Engineer: The target is the FBD domain-containing protein from Paniceae, possibly one domain of it. Its sequence: MLRAAVDRGAGRCEAFSGPCDQELLLYLIERANSLKNLHLLCLDVPNEVLKVAVKKYPHLEDLELKYVSSPSDNMLISVCQACPRLKKLKLTFSPCFDEGYGDDEQLVLDIIEQGIPMMSELLSLQLFQCDLTTEGLASILDNCPLLESLHITGSFKYYEMDDELQAKCTRVKNLTIPKYSIHG
The starting binder, a 70-residue minibinder: SKTVRLSEEDFARMLAKLERKIFDLEEEIIRVRRSEDGDEKEIDRLEKKIEYYEERIELFEKNPGGVLTF

This is the structural model for those sequences.
């Protein structure tokens, strides 16, 4: 059983991958506090709880959060601030359907438009169902100097790609962004 | 590394939370259909939310445990 195996590990667990709700997550941060790899299928976990939890794992090297509720109030920034040693980050957002009433067009997604902290070891960033701005893209490229793979789905809001930003994009070996995709 | 299972209590708790979400959305659809407006767009939006929770349930039932590495 999961809890018994974590307890027998005596804090020596290095990775967990599996389903998680708020109650199990709070157990994990108390009993498995040395994780380097954490991959969560979030089954109704409040975003505030996720933000607290990532602060308990400052040595994470690989993080995946699936079904982060949109709007997440800058989950990407919170994770980057909490986990400066990340090498791989994958966030899959759960779209917001509640903000579109009265308008029949589209899902409301989180938008990457603010600066992130320096992520000196990040090699791979994947953001699923997340909108992007020019400012957001520039921040990612400027603050992730070792980035090899960048994959963002959603829409590119207020798209304006100048020559300088285009040149920054060529540094990334595998680049997929809204309205601009590099297929390998 | 070890494949581990959730306890019956943890599994039931997690599943019940997702099922409660679907139940609440189904109740909301009933309320919207009973209103004079009968907003078809709102019903469609609520049905799409149900589909997202149904997908989560399906994933959870196929992978009801986790993997630990020491």
């Amino acid at each position: 059983m999961l809890r018994a195996a974590v307890d027998r590990g005596a804090g020596r667990c290095e990775a967990f991958s599996g389903p998680c709700d708020q109650e199990l997550l709070l157990y994990l941060i108390e009993r498995a506090n040395s994780l380097k790899n954490l991959h969560l299928l979030c089954l109704d976990v409040p975003n505030e709880v996720l933000k607290v939890a990532v602060k308990k794992y400052p040595h994470l090297e690989d993080l995946e959060l699936k079904y982060v509720s949109s709007p997440s109030d800058n989950m990407l920034i919170s994770v980057c601030q909490a986990c400066p040693r990340l090498k791989k980050l994958k966030l899959t957002f759960s779209p917001c359907f509640d903000e579109g009433y009265g308008d029949d067009e589209q899902l409301v997604l989180d938008i990457i438009e603010q600066g992130i902290p320096m992520m000196s070891e990040l090699l791979s960033l994947q953001l699923f169902q997340c909108d992007l701005t020019t400012e957001g893209l520039a921040s990612i490229l400027d603050n992730c100097p070792l980035l090899e793979s960048l994959h963002i789905t959603g829409s590119f809001k207020y798209y304006e790609m100048d020559d300088e930003l285009q040149a920054k994009c060529t540094r990334v070996k595998n680049l997929t962004i809204p309205k601009y995709s590099i297929h390998g | 590394s070890k494949t581990v299972r959730l306890s019956e209590e943890d599994f039931a708790r997690m599943l019940a939370k997702l099922e409660r979400k679907i139940f609440d959305l189904e109740e909301e659809i009933i309320r919207v259909r009973r209103s004079e407006d009968g907003d078809e767009k709102e019903i469609d939006r609520l049905e799409k939310k149900i589909e997202y929770y149904e997908e989560r349930i399906e994933l959870f039932e196929k992978n009801p445990g986790g993997v630990l590495t020491f």

Analyst: All structures and outcomes we discuss here are computed, not measured, so whether any of these designs really binds is unknown.

Engineer: The first step pairs two edits on the binder's second helix, R56F and F60I. What happens?

Analyst: Predicted affinity falls plainly, so the starting design stays the current lead. In the lead, the binder's Arg56 packs on the target's Tyr67 and hydrogen-bonds to Ser94, while Phe60 sits against Pro19 and Leu43. Phe56 keeps Tyr67 and adds Leu41, Cys42 and Leu43, but the bond to Ser94 goes. Ile60 holds only Pro19. A likely reason is that the new greasy contacts don't repay the lost polar one, though the two edits can't be separated.

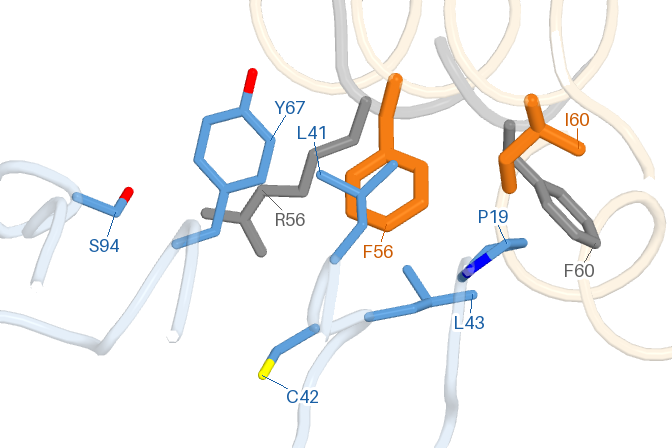
Close-up of R56F and F60I, with old side chains in gray, new ones in orange and the target's Pro19, Leu41, Cys42, Leu43, Tyr67 and Ser94 in blue. Dashes in these pictures mark polar contacts in a single prediction; some don't hold up in repeat predictions, and the text doesn't count them.

Engineer: Next, R5W on the first strand together with K21R on the first helix, again on the starting design?

Analyst: The pair is predicted to be harmless, with no real change, and the lead stays as it is. Residue 5 meets the target's Leu2 through a backbone-to-backbone hydrogen bond, which tryptophan keeps. Lys21 forms a salt bridge with the target's Asp44; Arg21 keeps it and also packs on that residue. Presumably little changes because arginine carries the same positive charge as lysine.

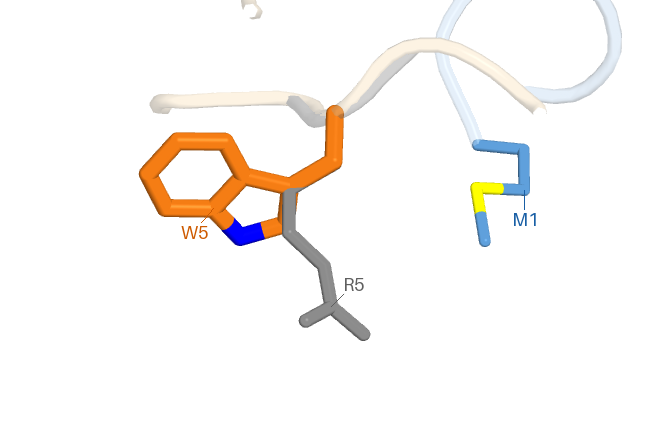
Close-up of R5W, with the target's Met1 drawn.

Engineer: Now R13Q on the first helix, with R56Q on the second?

Analyst: The modelled interface deteriorates, and the lead is kept. Arg13 forms salt bridges with the target's Asp21 and Glu23, despite having the like-charged Arg3 nearby. Gln13 has no lasting contact with the target. Gln56 still packs on Tyr67 but loses Ser94, to which the binder's Tyr52 now hydrogen-bonds instead. The loss of positive charge at 13 probably matters, since glutamine can't form a salt bridge, but this step alone can't assign the blame.

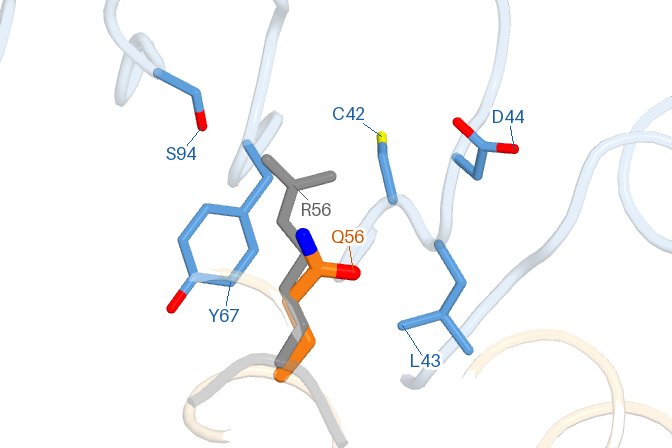
Close-up of R56Q, with the target's Cys42, Leu43, Asp44, Tyr67 and Ser94 drawn.

Engineer: What about L18K on the first helix and L59F on the second?

Analyst: This combination is predicted to be strongly harmful, so the lead doesn't move. Leu18 packs on the target's Leu43, and Leu59 on Leu41 and Tyr67. The model doesn't settle on a reliable placement for the variant, so there are no new contacts to compare. One plausible cause is a charged lysine facing a greasy leucine, but the share due to Phe59 stays open.

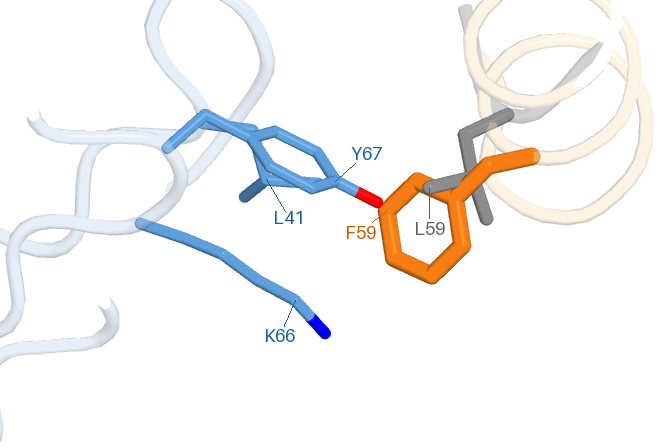
Close-up of L59F, with the target's Leu41, Lys66 and Tyr67 drawn.

Engineer: A single edit this time: L68F, on the binder's second strand.

Analyst: Predicted affinity falls steeply, and the lead remains. Leu68 lies among the target's Leu2, Ala5, Val6 and Phe16. Phe68 still packs on Leu2, Val6 and Phe16 and adds Cys13 and Leu28, but gives up Ala5. Elsewhere, Arg5 loses its backbone bond to Leu2. The contact list looks no poorer, so it doesn't account for the drop; phenylalanine may simply be too bulky for this spot.

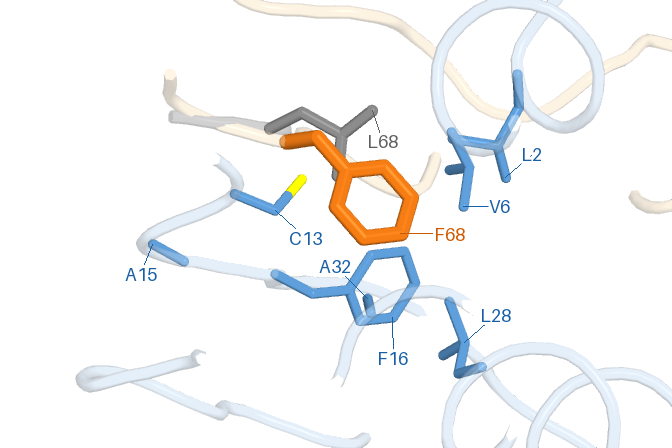
Close-up of L68F, with the target's Leu2, Val6, Cys13, Ala15, Phe16, Leu28 and Ala32 drawn.

Engineer: Then L18W on the first helix, combined with T69Q on the second strand?

Analyst: The modelled interface deteriorates badly, leaving the lead in place. Trp18 packs on Leu43 just as leucine does. Gln69 keeps the backbone bonds to the target's Glu14 and Ala15 but loses the side-chain packing on Ala15. Farther off, Arg45 and Lys48 lose their packing on Phe97, while Lys49 and Tyr52 gain hydrogen bonds. These shifts don't clearly explain so large a drop, and neither edit can be singled out.

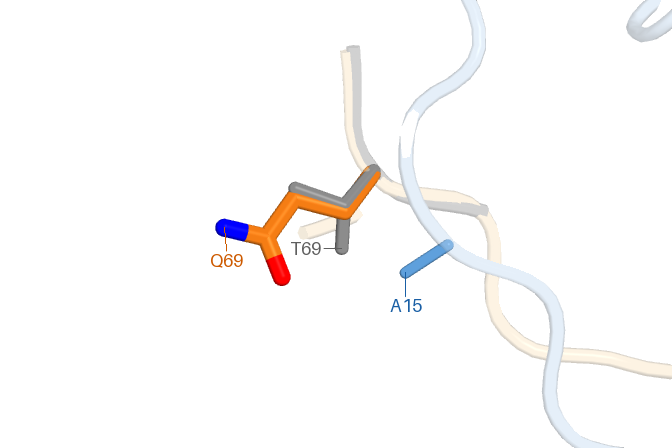
Close-up of T69Q, with the target's Ala15 drawn.

Engineer: How does M14R on the first helix fare alongside R45V on the second?

Analyst: Very poorly: predicted affinity drops by a large margin, and the lead holds. Met14 nestles among the target's Cys20, Asp21, Leu24 and Leu43. Arg45 packs on Phe97 and Asp98 and hydrogen-bonds to the backbone of Phe97. No trustworthy pose emerges for the variant. Putting a charge into Met14's largely greasy surroundings is a likely problem, though valine at 45 also gives up a polar side chain, and the two effects are mixed.

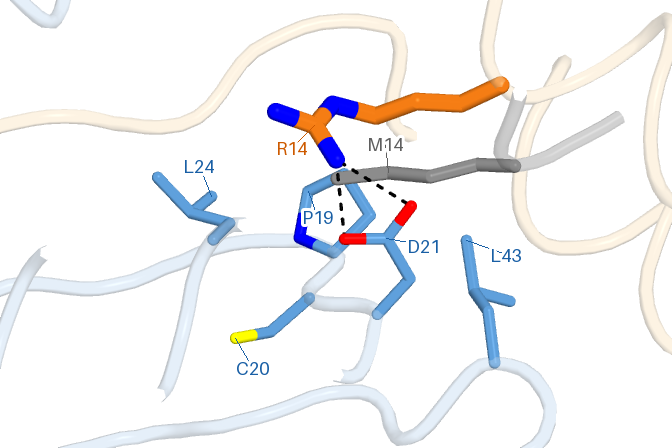
Close-up of M14R, with the target's Pro19, Cys20, Asp21, Leu24 and Leu43 drawn.

Engineer: Back to position 13, with R13N on the first helix and T69E on the second strand?

Analyst: That pair is predicted to be severely harmful, and the lead is unchanged. Arg13 brings the salt bridges to Asp21 and Glu23, which a neutral asparagine can't make. Thr69 offers two backbone bonds and a small side chain against Ala15. The variant's placement is too uncertain to show what replaces them. Losing the charge at 13 may well contribute, but Glu69 could be just as much to blame.

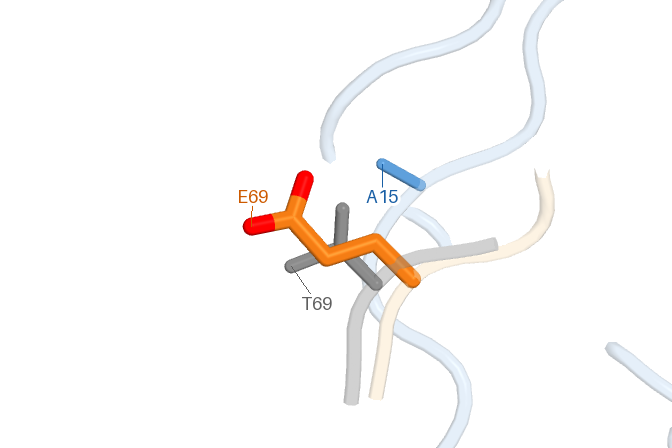
Close-up of T69E, with the target's Ala15 drawn.

Engineer: And L18R on the first helix with Y52L on the second?

Analyst: The modelled interface worsens greatly, so the lead survives. Leu18 rests on the target's Leu43, and Tyr52 on Pro95 and Phe97. Again the model offers no dependable pose. My inference is that arginine's charge suits Leu43 poorly, while Leu52 gives up an aromatic ring beside Phe97. The step can't tell us which matters more.

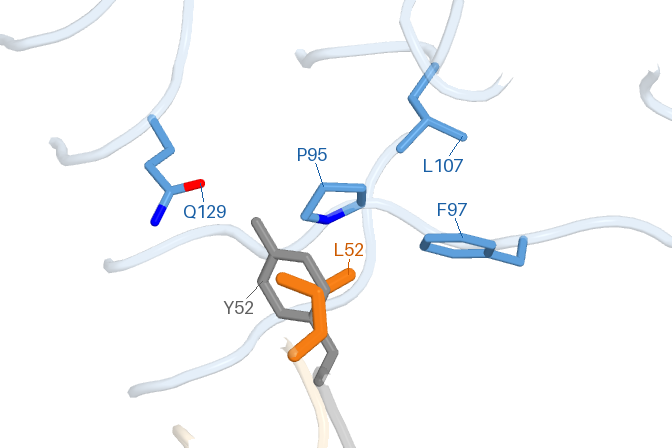
Close-up of Y52L, with the target's Pro95, Phe97, Leu107 and Gln129 drawn.

Engineer: D10E, alone, on the first helix. Both residues are acidic, so does it matter?

Analyst: It does: predicted affinity falls plainly, and the lead stays put. Asp10 forms a salt bridge with the target's Arg3, and Glu10 forms it too. Around it, Val4 moves from Leu2 to Ala5, Arg5 loses its backbone bond to Leu2, and Leu6 and Met14 gain packing. Glutamate's extra length may disturb the fit, but the contacts don't settle the matter.

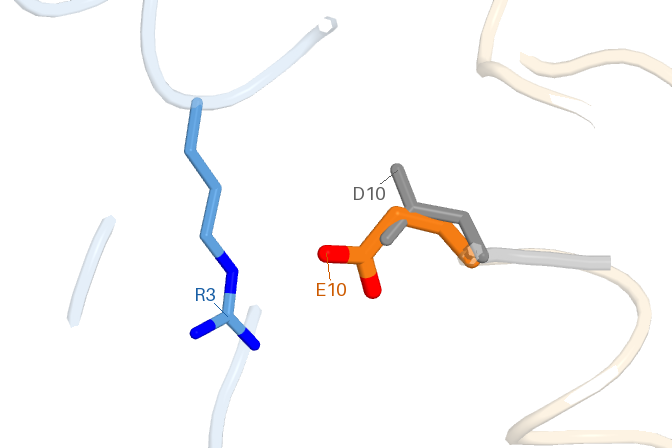
Close-up of D10E, the old binder laid onto the new pose, with the target's Arg3 drawn.

Engineer: Now two edits on the first helix, R13E and K21F?

Analyst: Together they are predicted to be very harmful, and the lead is retained. Glu13 loses both salt bridges and ends up close to the target's Glu23, which has the same charge. Phe21 finds no steady contact, so the salt bridge from Lys21 to Asp44 disappears. Phe11 gains packing on Leu2 and Pro19, evidently without making up the loss. Swapping positive charge for negative or neutral beside acidic residues is the likely fault, shared in unknown proportion.

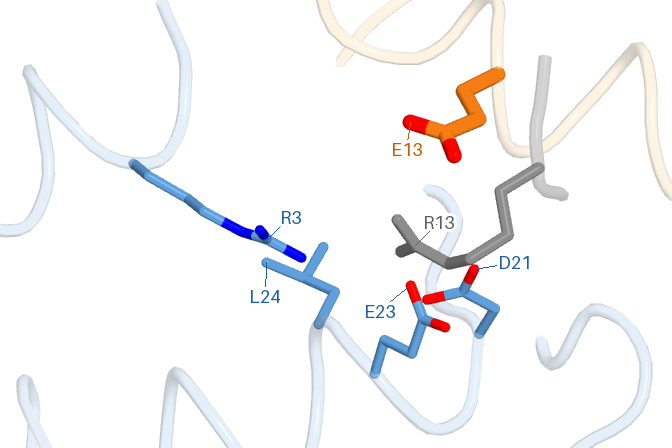
Close-up of R13E, with the target's Arg3, Asp21, Glu23 and Leu24 drawn.

Engineer: V4L on the first strand, with R13N on the first helix?

Analyst: A sharp drop in predicted affinity, so the lead carries on unaltered. Val4 packs on the target's Leu2, and Arg13 has its two salt bridges. The variant yields no clear placement, so what Leu4 does is unknown. Asparagine's lack of charge again offers a plausible reason, but V4L isn't cleared.

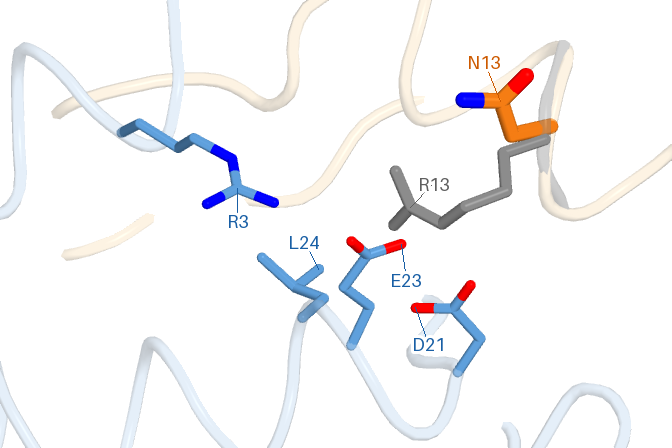
Close-up of R13N, the variant laid onto the earlier design's pose, with the target's Arg3, Asp21, Glu23 and Leu24 drawn.

Engineer: Next, K48R and L59D, both on the second helix.

Analyst: Predicted affinity rises plainly, and the design with both edits becomes the current lead. Lys48 packs on the target's Phe97; Arg48 has no steady contact here. Asp59 keeps Leu59's packing on Leu41, trades its packing on Tyr67 for a hydrogen bond, and gains a salt bridge with Lys66. An acid beside that lysine is a sensible explanation, though K48R may share the credit. The gain comes even as Arg45 loses its contacts with Phe97.

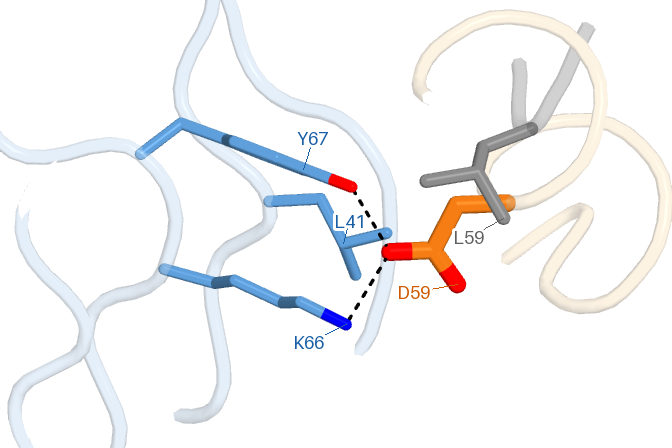
Close-up of L59D, with the target's Leu41, Lys66 and Tyr67 drawn.

Engineer: On that new lead, R56Q by itself?

Analyst: It is predicted to be harmless, with about the same result, so Arg56 stays in the lead. In this background Arg56 packs on Tyr67 and hydrogen-bonds to the backbone of the target's Cys42. Gln56 does both, probably because it too is polar. That makes R13Q the likelier culprit in the earlier pairing, allowing for the different background. Arg5's backbone bond to Leu2 is lost here at no visible cost.

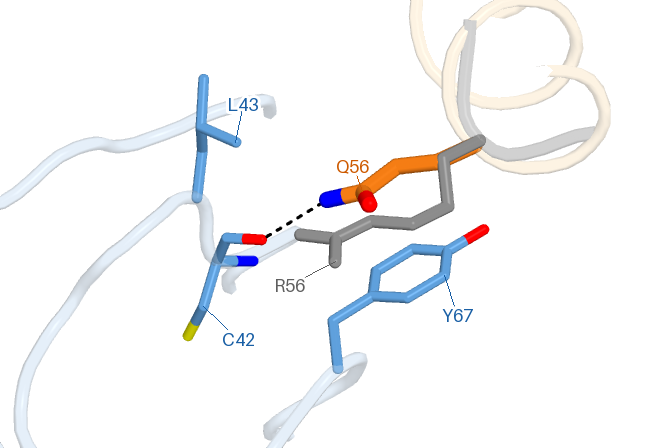
Close-up of R56Q, with the target's Cys42, Leu43 and Tyr67 drawn.

Engineer: G66Y, on the second strand?

Analyst: The modelled interface deteriorates drastically, and the lead keeps its glycine. Gly66 has a backbone bond to the target's Ser17, which vanishes. Tyr66 packs on Leu2, Phe16, Gly18, Pro19 and Leu24 and bonds to the backbone of Pro19. So many new contacts don't explain a loss; the tyrosine's bulk may upset the strand's pairing.

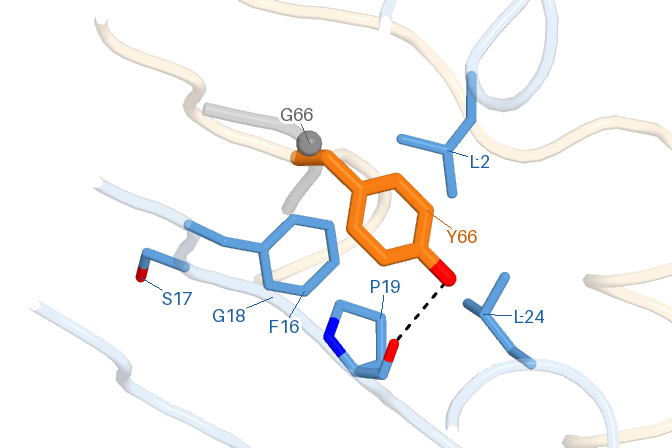
Close-up of G66Y, with the target's Leu2, Phe16, Ser17, Gly18, Pro19 and Leu24 drawn.

Engineer: And F60L, on the second helix?

Analyst: This one is predicted to be clearly helpful, and it joins K48R and L59D in the lead. Phe60 packs on Pro19, Leu41, Leu43 and Tyr67 in the previous lead; Leu60 keeps only Pro19 and Leu43. Meanwhile Met14 regains Leu24, Lys17 adds a salt bridge with Glu23, and Arg48 now packs on Phe97. Leucine's smaller size may let the neighbours settle better.

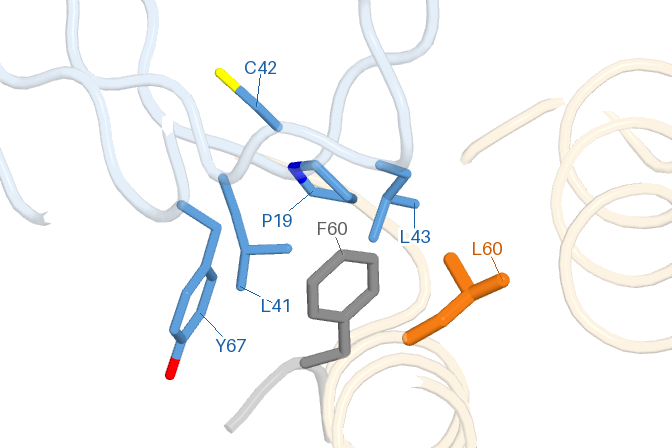
Close-up of F60L, with the target's Pro19, Leu41, Cys42, Leu43 and Tyr67 drawn.

Engineer: Which design comes out on top, and what does it teach?

Analyst: The best overall is the start plus K48R, L59D and F60L, with a far higher predicted affinity than the start. Its sequence: SKTVRLSEEDFARMLAKLERKIFDLEEEIIRVRRSEDGDEKEIDRLERKIEYYEERIEDLEKNPGGVLTF

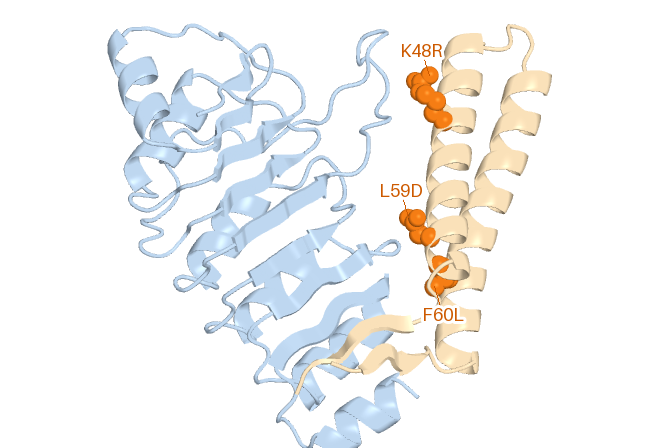
The whole final complex, target in pale blue and binder in pale orange, with the side chains that differ from the start as orange spheres.

Engineer: So what does this target want from a binder?

Analyst: On the first helix, the predictions favor positive charge facing the target's acidic residues: arginine at 13 for Asp21 and Glu23, and lysine or arginine at 21 for Asp44. Every replacement of Arg13 does worse, though always in company. Asp10 is best left alone, since even glutamate costs affinity in the model. Greasy side chains look right at 14 and 18, near Leu43; the charged replacements all fail, but alongside other edits, and so does tryptophan at 18.

On the second helix, the lead's Tyr52, Arg45, Arg48 and Lys49 gather around Phe97. Position 56 accepts arginine or glutamine, position 60 favors leucine over phenylalanine, and aspartate at 59 comes with a gain shared with K48R. Its salt bridge to Lys66 is absent from the final model's contacts, so that explanation remains tentative.

On the second strand, the predictions favor leucine at 68, glycine at 66 and, less certainly, threonine at 69. Avoid extra bulk at 66 and 68 even when it promises more contacts, and avoid removing or reversing the charge at 13.